# A three-part minibinder on the surface of a MutT pyrophosphatase

The surface covered here is mixed: exposed strands rich in arginine, oily patches between them, and loops bearing histidines and a tryptophan. It belongs to the 8-oxo-dGTP pyrophosphatase MutT of *Acidocella aromatica*, a NUDIX-family enzyme that clears oxidized nucleotides before they can enter DNA. The binder is a 66-residue minibinder with an N-terminal loop followed by two helices. All structures and binding outcomes below are computed predictions; none has been measured.

Target sequence: MAVPLTEAELRRRLPPGFGHARLSAPRHKPAAVLVALEPERGVWLTRRAAAMPSHAGQVSFPGGKIEPQDDSPEAAALREAQEEIGLDPGCVEILGRMDDHVTLTGFHIAPVIGLVPKNVQLRAEPGEVEEIFCLSFEVLLDPALPRRRRAVMSGRELAFYIWPHRDHVIWGATGEMLRRLALRLRGEE

Starting binder sequence: QDFEEFEYLNARDLSEKDLKELKKLFKEQVKEFREEEGDKNPKLVKQLEKTMKDDYKEVLEVAKER

Computed backbone of the complex, before any changes:
């Protein structure tokens, strides 16, 4: 818990082959996100700009739809991160992917894990991003987080996960992908 | 206990009954979160409420596209 997550320690906890791609989601739009890990600090997230047509003010990883010009989900994640938070793709080392994630609203997301340099310089794209912030490894490694919520819908038991951070709630697809990352970093997956 | 992850539901497959239950589910979650966090984190509760209202609107739009 108090152990710093150095670059070497992150590589030990995220060894090759830790994630798996899903086979097919033909009714879902393909997307990719960058899980950008800064050694000894945490994971970089964005908050959507208030002017965005949907999900304004929500927290997410940098990312978006995979476009025809993208050679891979990794390329899409890096392209979107450069656009949204000014992250130089040449500074990112891709470690691998976590399992694909599908969303309630029709996206099939490839989460791409990347190491970024310590003290990385980032800049929010004003039309898309209101704020960029780093969710610390202290939060990610806290065994009391995320808070699990249970619900029943149409006789089915559902679970979803909430990460509180200052005056923002992280939930939905982002919250679940953070949970899977946290489990891996804690040695529980 | 076996739980389905909420995000693996597909809005295109939700019935009218499911959509009504989903709306109730979102409202209940905000209410419970408010009871837990209210005085300590009023901005956090407000943000969750907005997020869930926006997410429900998008679910409705996706459900109507079929």
């Amino acid at each position: 818990m108090a152990v710093p997550l150095t670059e070497a320690e992150l590589r030990r906890r995220l060894p090759p082959g830790f994630g798996h791609a899903r086979l097919s989601a033909p009714r879902h739009k393909p997307a990719a996100v960058l899980v950008a890990l800064e050694p000894e600090r945490g994971v970089w997230l964005t908050r959507r700009a208030a002017a965005m047509p949907s999900h304004a003010g929500q927290v997410s990883f940098p990312g978006g739809k995979i476009e025809p010009q993208d050679d891979s989900p990794e390329a899409a994640a890096l392209r979107e991160a450069q656009e949204e938070i000014g992250l130089d793709p040449g500074c990112v080392e891709i470690l691998g992917r976590m399992d694909d994630h599908v969303t309630l609203t029709g996206f099939h997301i490839a989460p791409v894990i990347g190491l970024v340099p310590k003290n990385v310089q980032l800049r929010a794209e004003p039309g898309e991003v209101e704020e960029i912030f780093c969710l610390s490894f202290e939060v990610l490694l806290d065994p009391a987080l995320p808070r699990r919520r249970r619900a029943v819908m149409s006789g089915r038991e559902l679970a979803f996960y909430i990460w509180p951070h200052r005056d923002h709630v992280i939930w939905g697809a982002t919250g679940e992908m953070l949970r899977r990352l946290a489990l891996r970093l804690r040695g529980e997956e | 206990q076996d739980f389905e992850e909420f995000e693996y539901l597909n809005a295109r497959d939700l019935s009218e009954k499911d959509l009504k239950e989903l709306k109730k589910l979102f409202k209940e979650q905000v209410k419970e979160f408010r009871e837990e966090e209210g005085d300590k984190n009023p901005k956090l509760v407000k943000q969750l409420e907005k997020t869930m209202k926006d997410d429900y609107k998008e679910v409705l739009e996706v459900a109507k596209e079929r």

In the starting model, the binder's loop runs beside target residues H101 to L104 and reaches A159. Helix 1 sets acidic side chains against the target's R147 and R149 and oily ones against M153, A151 and F160. Helix 2 lies over the target's V169, W171, Q58 and H55. Each mutant below is compared with the best design so far.

1. The first mutant carries three replacements, E5H and E7T in the loop and L48I in helix 2, and is predicted to weaken binding. The starting design stays. Binder E7 hydrogen-bonds to the backbone of target L104 and packs against H101 and G172; T7 makes only slight contacts. H5 gains contacts with target Y161, E176 and R179, while I48 still packs on V169. Threonine's smaller, uncharged side chain may contribute to the loss, but the three changes are not separated.

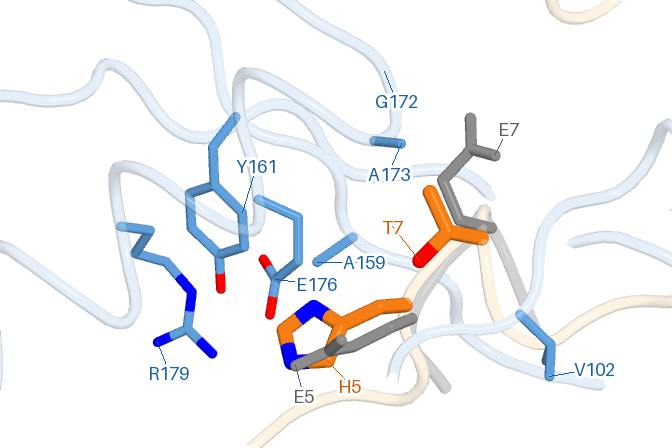
Close-up of E7T and E5H near target residues V102, G172, A173, E176 and R179, with the old side chains gray, the new ones orange and the target's residues blue. Here and below, any dashes link polar atoms that lie close in one sampled model; a bond that most other predictions lack is treated as absent in the text.

2. The next mutant has a single replacement in the loop, E7D. Predicted binding is improved, and D7 is carried forward. The contacts of E7 with L104 give way to hydrogen bonds from D7 to target H101 and to the backbone of A173, with packing on H101 and T103. Nearby, binder Y8 gains a hydrogen bond to R180. Aspartate keeps the negative charge on a shorter side chain, which probably suits these polar partners better.

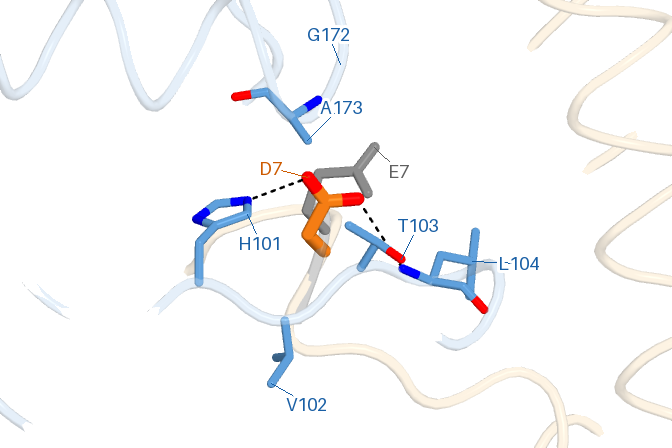
Close-up of E7D with target residues H101, T103, L104 and A173.

3. With D7 in place, this mutant tests N10F, also in the loop. Predicted binding is unchanged, so N10 is kept. N10 packs on target H28; F10 covers R27, H28 and G106. At the same time D7 loses its contact with T103 and its hydrogen bond to the backbone of A173. The wider aromatic contact may simply be offset by those losses.

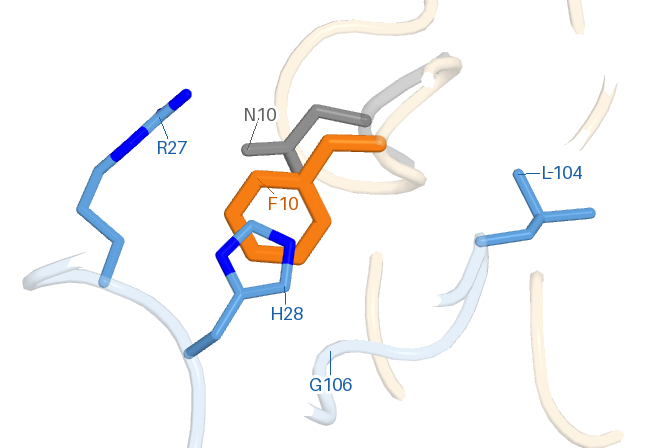
Close-up of N10F with target residues R27, H28, L104 and G106.

4. In helix 2, the replacement D55M is computed to be favorable, and M55 joins the best design so far. Binder D55 hydrogen-bonds to target H55 and Q58 and packs on W171. M55 gives up both hydrogen bonds but still packs on W171. A likely reason is that an oily side chain suits the large aromatic face of tryptophan better than a charged one does.

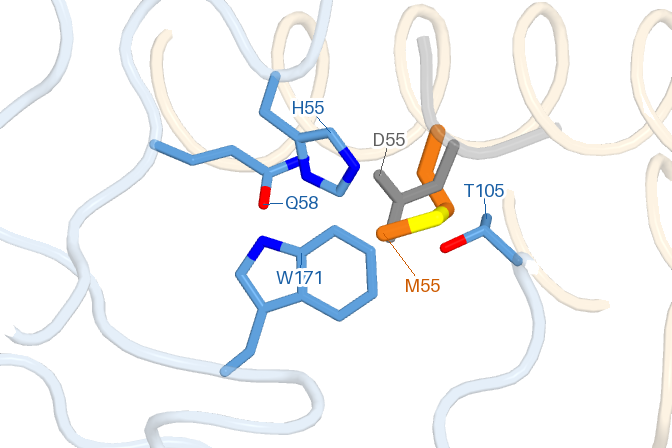
Close-up of D55M with target residues H55, Q58, T105 and W171.

5. This mutant combines E4F in the loop, E36Q in helix 1 and M55N in helix 2, and is expected to hurt binding badly. None is kept. The backbone hydrogen bonds of E4 with target E157 and A159 are lost, though F4 packs on L158 and A159. E36 forms salt bridges with R147 and R149; Q36 keeps only R147, through a hydrogen bond and packing. N55 still touches W171. The loss of charge opposite two arginines is a plausible contributor, but no single replacement can be blamed.

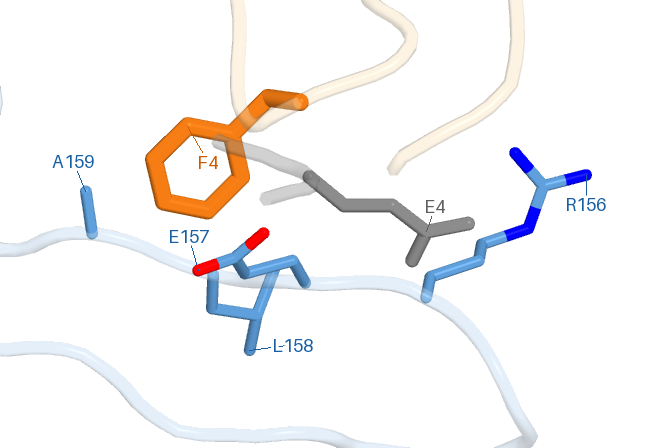
Close-up of E4F with target residues R156, E157, L158 and A159.

6. Position 10 in the loop is changed again, this time by N10T alone, which is predicted to weaken binding. N10 remains. In the current design it makes only slight contacts with target R27, H28 and L104, whereas T10 packs on H28. The model loses more around it: F6 leaves L104, Y8 leaves V102, and D7 loses its hydrogen bond to H101. These losses at neighboring positions probably outweigh the local gain.

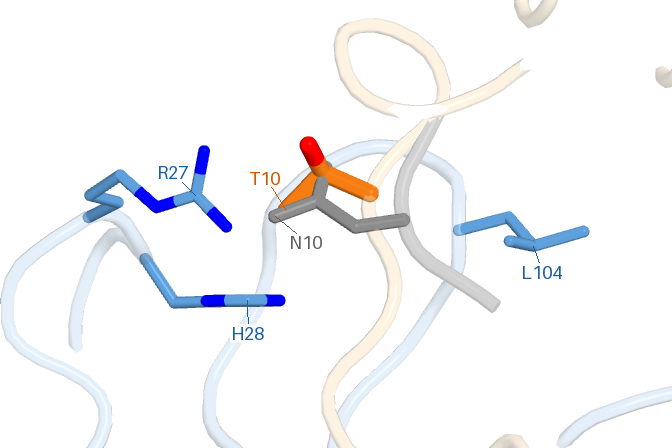
Close-up of N10T with target residues R27, H28 and L104.

7. E5R in the loop, E32Y in helix 1 and L48M in helix 2 come together in a mutant whose predicted binding is reduced. All three are dropped. Binder E5 pairs with target R179 and R180 but sits close to the like-charged E176. R5 reverses this, pairing with E176 while lying near R180. Y32 packs on R149 where E32 forms a salt bridge, and M48 keeps V169 but loses W171. Fewer favorable charge pairs with arginine may explain part of the result; the shares are unknown.

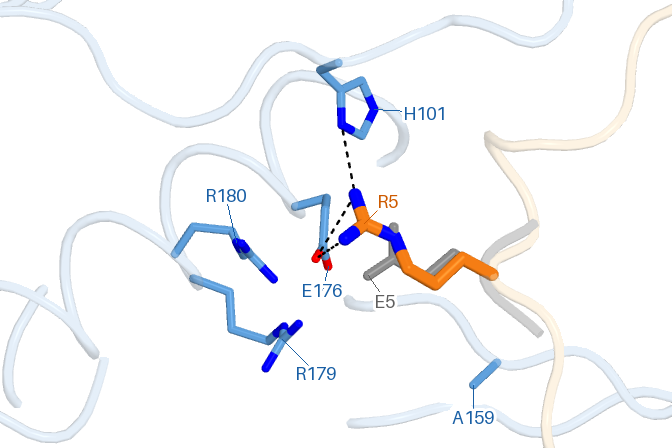
Close-up of E5R with target residues H101, E176, R179 and R180.

8. K23R, in helix 1, leaves predicted binding unchanged, and K23 is retained. Neither side chain has a steady contact with the target. Both are positively charged, so the replacement changes little that the target could sense.

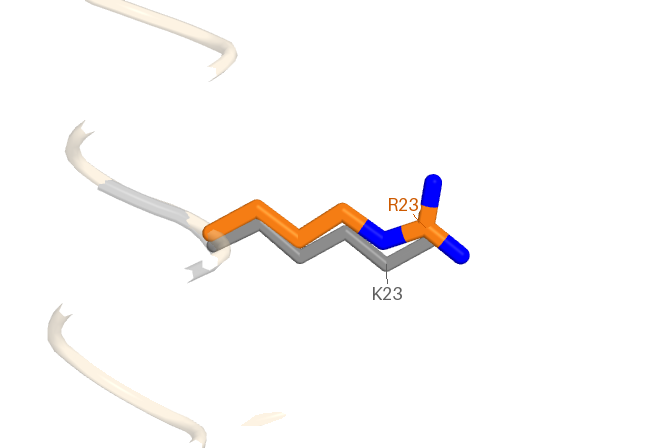
Close-up of K23R, with no target residue close enough to be drawn.

9. The loop replacement F3A is also expected to make no real difference, and F3 stays. F3 packs on target R150, E157, L158 and A159, while A3 has no steady contact. The contacts do not explain why losing this much packing costs nothing in the prediction.

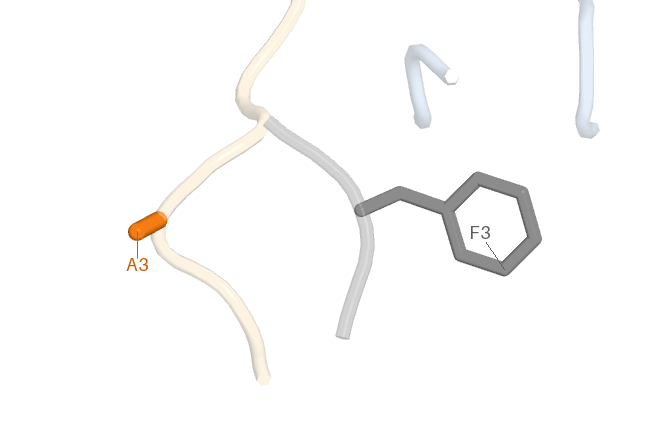
Close-up of F3A, the old binder laid onto the new pose, with no target residue close enough to be drawn.

10. In helix 2, Q47M gives predicted binding on a par with the best design so far, which is left as it was. Q47 packs on target V169 and hydrogen-bonds to its backbone. M47 gives up that hydrogen bond, still packs on V169 and adds contact with the target's R47. One polar interaction has apparently been traded for more nonpolar contact, with no net effect.

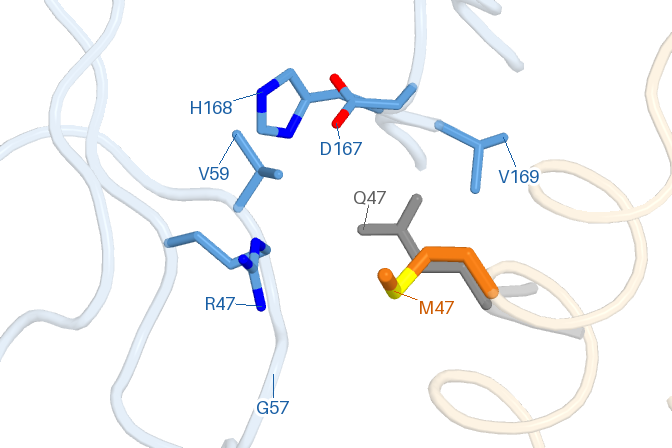
Close-up of Q47M with target residues R47, D167, H168 and V169.

11. This mutant joins E21Y and F33L in helix 1 to E58A in helix 2, and is predicted to weaken binding severely. The earlier residues stay. E21 hydrogen-bonds to the backbone of target S154, F33 packs on P164 and V169, and E58 both packs on and hydrogen-bonds to H55. The mutant's placement on the target is too uncertain for its new contacts to be read. Each replacement puts an existing interaction at risk, but which matters most cannot be told.

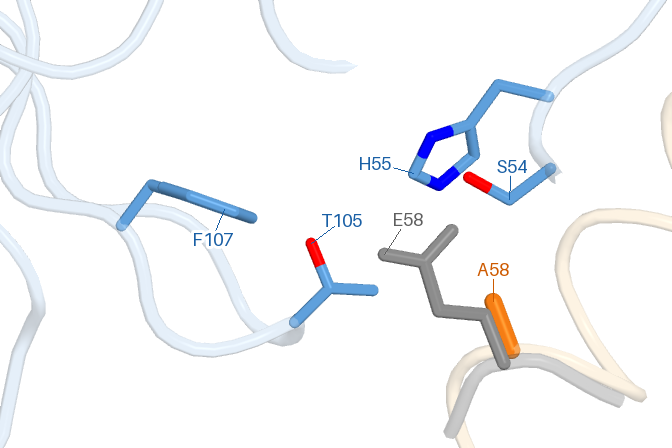
Close-up of E58A with target residues S54, H55, T105 and F107.

12. A11L in the loop, M52W in helix 2 and E58Y in the same helix together are computed to be strongly unfavorable, and are not adopted. A11 lies against target L104 and shares a backbone hydrogen bond with it; M52 packs on W171; E58 contacts H55 and T105. Again the model gives no dependable placement, so the new contacts stay unknown. All three new side chains are bulkier, and crowding is one possible cause.

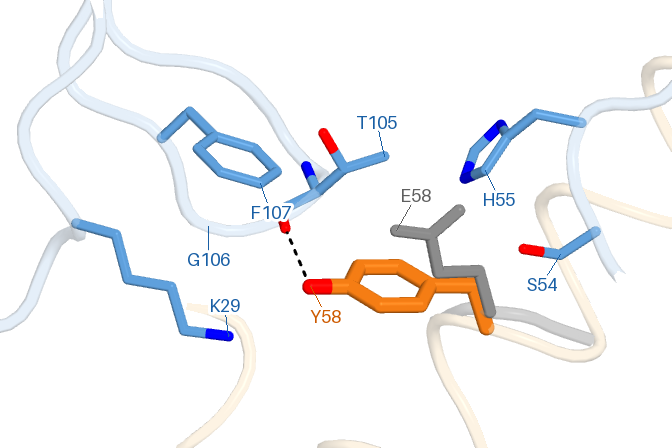
Close-up of E58Y with target residues K29, S54, H55 and T105.

13. N10S in the loop, F26I in helix 1 and L44G in helix 2 make up a mutant that is expected to hurt binding. The best design so far stands. F26 packs on target W171, but I26 reaches nothing steadily. L44 packs on D167 and H168, while G44 grazes D167 and V169. S10, like N10, makes only slight contacts. The loss of nonpolar surface at positions 26 and 44 fits the result, without showing which replacement is responsible.

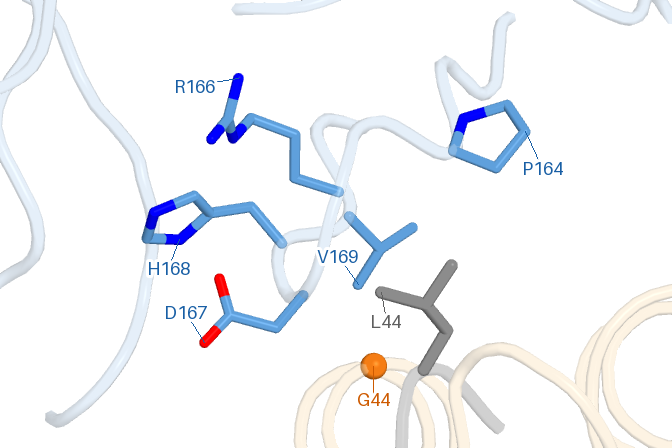
Close-up of L44G with target residues P164, D167, H168 and V169.

14. Tested alone in helix 2, E58H leaves predicted binding level, and E58 is kept. Both side chains hydrogen-bond to target H55 and pack on H55 and T105; H58 also touches S54. Preserving the polar link to H55 may be why the change is tolerated.

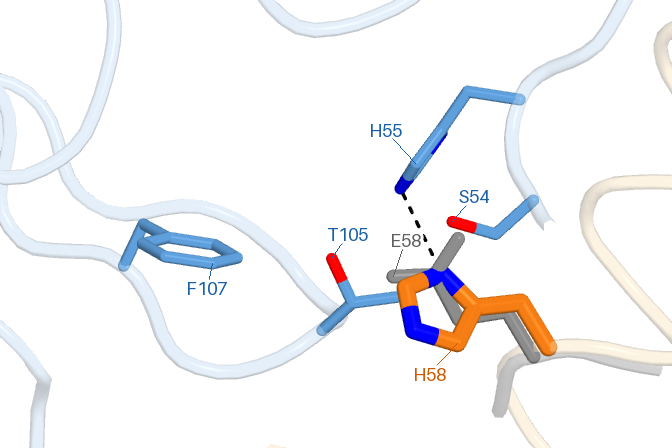
Close-up of E58H with target residues S54, H55, T105 and F107.

15. E36Y in helix 1 is combined with T51Q and E58Y in helix 2, and predicted binding is reduced. The mutant is set aside. Y36 loses the salt bridges of E36 to target R147 and R149 and only grazes P146. Q51 keeps the contacts of T51 with Q58 and W171 and adds a hydrogen bond to the backbone of G57. Y58 packs on S54, H55 and T105 but loses the hydrogen bond to H55. Losing the negative charge at position 36 is a reasonable suspect, not a proven one.

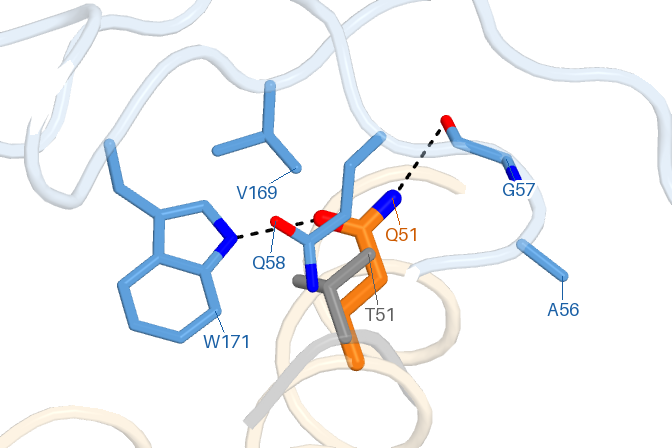
Close-up of T51Q with target residues A56, G57, Q58 and W171.

16. Three loop replacements, F3Y, E5N and N10F, are predicted to strengthen binding together, and all three enter the best design so far. Y3 packs on the same target residues as F3: R150, E157, L158 and A159. N5 gives up the salt bridges of E5 to R179 and R180, but hydrogen-bonds to E176. F10 spreads over R27, H28 and G106. Removing a negative charge beside E176 may help. N10F alone made no difference in an earlier background, so the gain cannot be assigned to one residue.

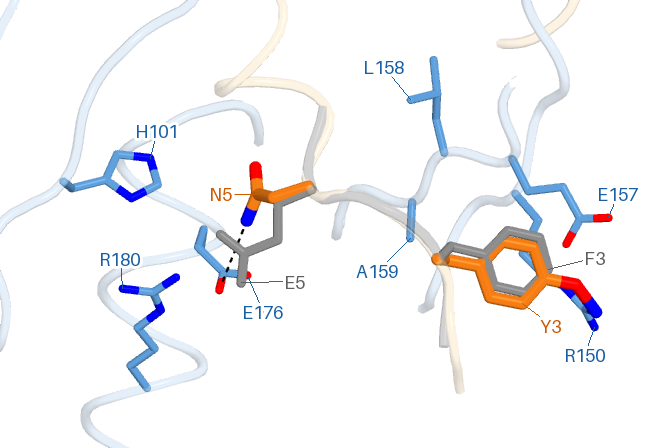
Close-up of F3Y and E5N with target residues R150, E157, L158, A159 and E176.

17. T51Q returns alone in helix 2, and predicted binding is unchanged; T51 is kept. Q51 again packs on target Q58 and W171, hydrogen-bonds to W171 and adds a hydrogen bond to the backbone of G57. Elsewhere, F33 loses its packing on V169. That loss may cancel the added polar contact.

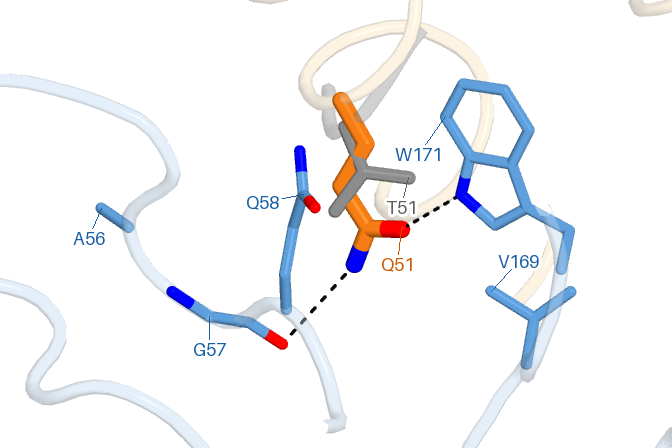
Close-up of T51Q with target residues A56, G57, Q58, V169 and W171.

The best design overall is therefore the sixteenth mutant, which differs from the start by F3Y, E5N, E7D, N10F and D55M. Its predicted binding is far stronger than that of the starting design.

Final binder sequence: QDYENFDYLFARDLSEKDLKELKKLFKEQVKEFREEEGDKNPKLVKQLEKTMKDMYKEVLEVAKER

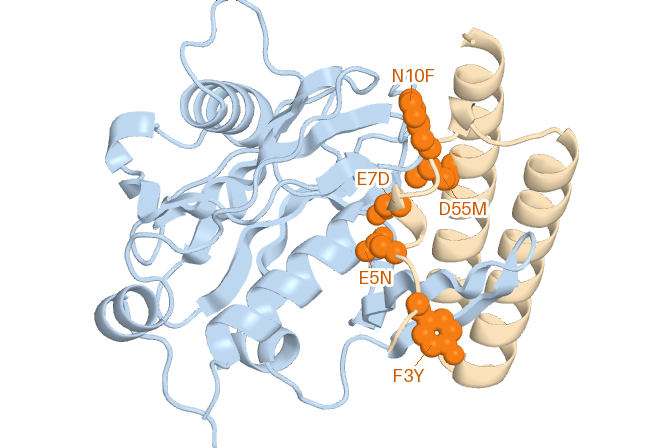
The whole final complex, target pale blue and binder pale orange, with the side chains that differ from the start as orange spheres.

What does this target want from a binder? In the loop, the predictions favor a short acid at position 7, where aspartate meets H101 and the backbone of A173. Position 5 lies near both E176 and arginines; asparagine appears in a favorable combination, histidine and arginine only in unfavorable ones. Position 10 accepts phenylalanine over R27 and H28, while threonine is expected to hurt. Position 3 is tolerant: alanine costs nothing, and tyrosine belongs to the favorable trio.

In helix 1, the predictions favor keeping glutamate at position 36 opposite R147 and R149. Glutamine and tyrosine there both occur in weaker mutants, though always with other replacements. Keeping F26 against W171 is also sensible, on similarly shared evidence.

In helix 2, the clearest preference is for an oily side chain at position 55 against W171: methionine improves on aspartate when tested alone. Position 58 accepts glutamate or histidine, both able to hydrogen-bond to H55; alanine and tyrosine appear only in losing combinations. Positions 47 and 51 tolerate the single changes tried.

The predictions advise against giving up charge opposite the arginines, trimming oily side chains at the edges of the interface, or adding bulk at several contact positions at once. These cautions rest largely on grouped replacements, so they are best tested one residue at a time.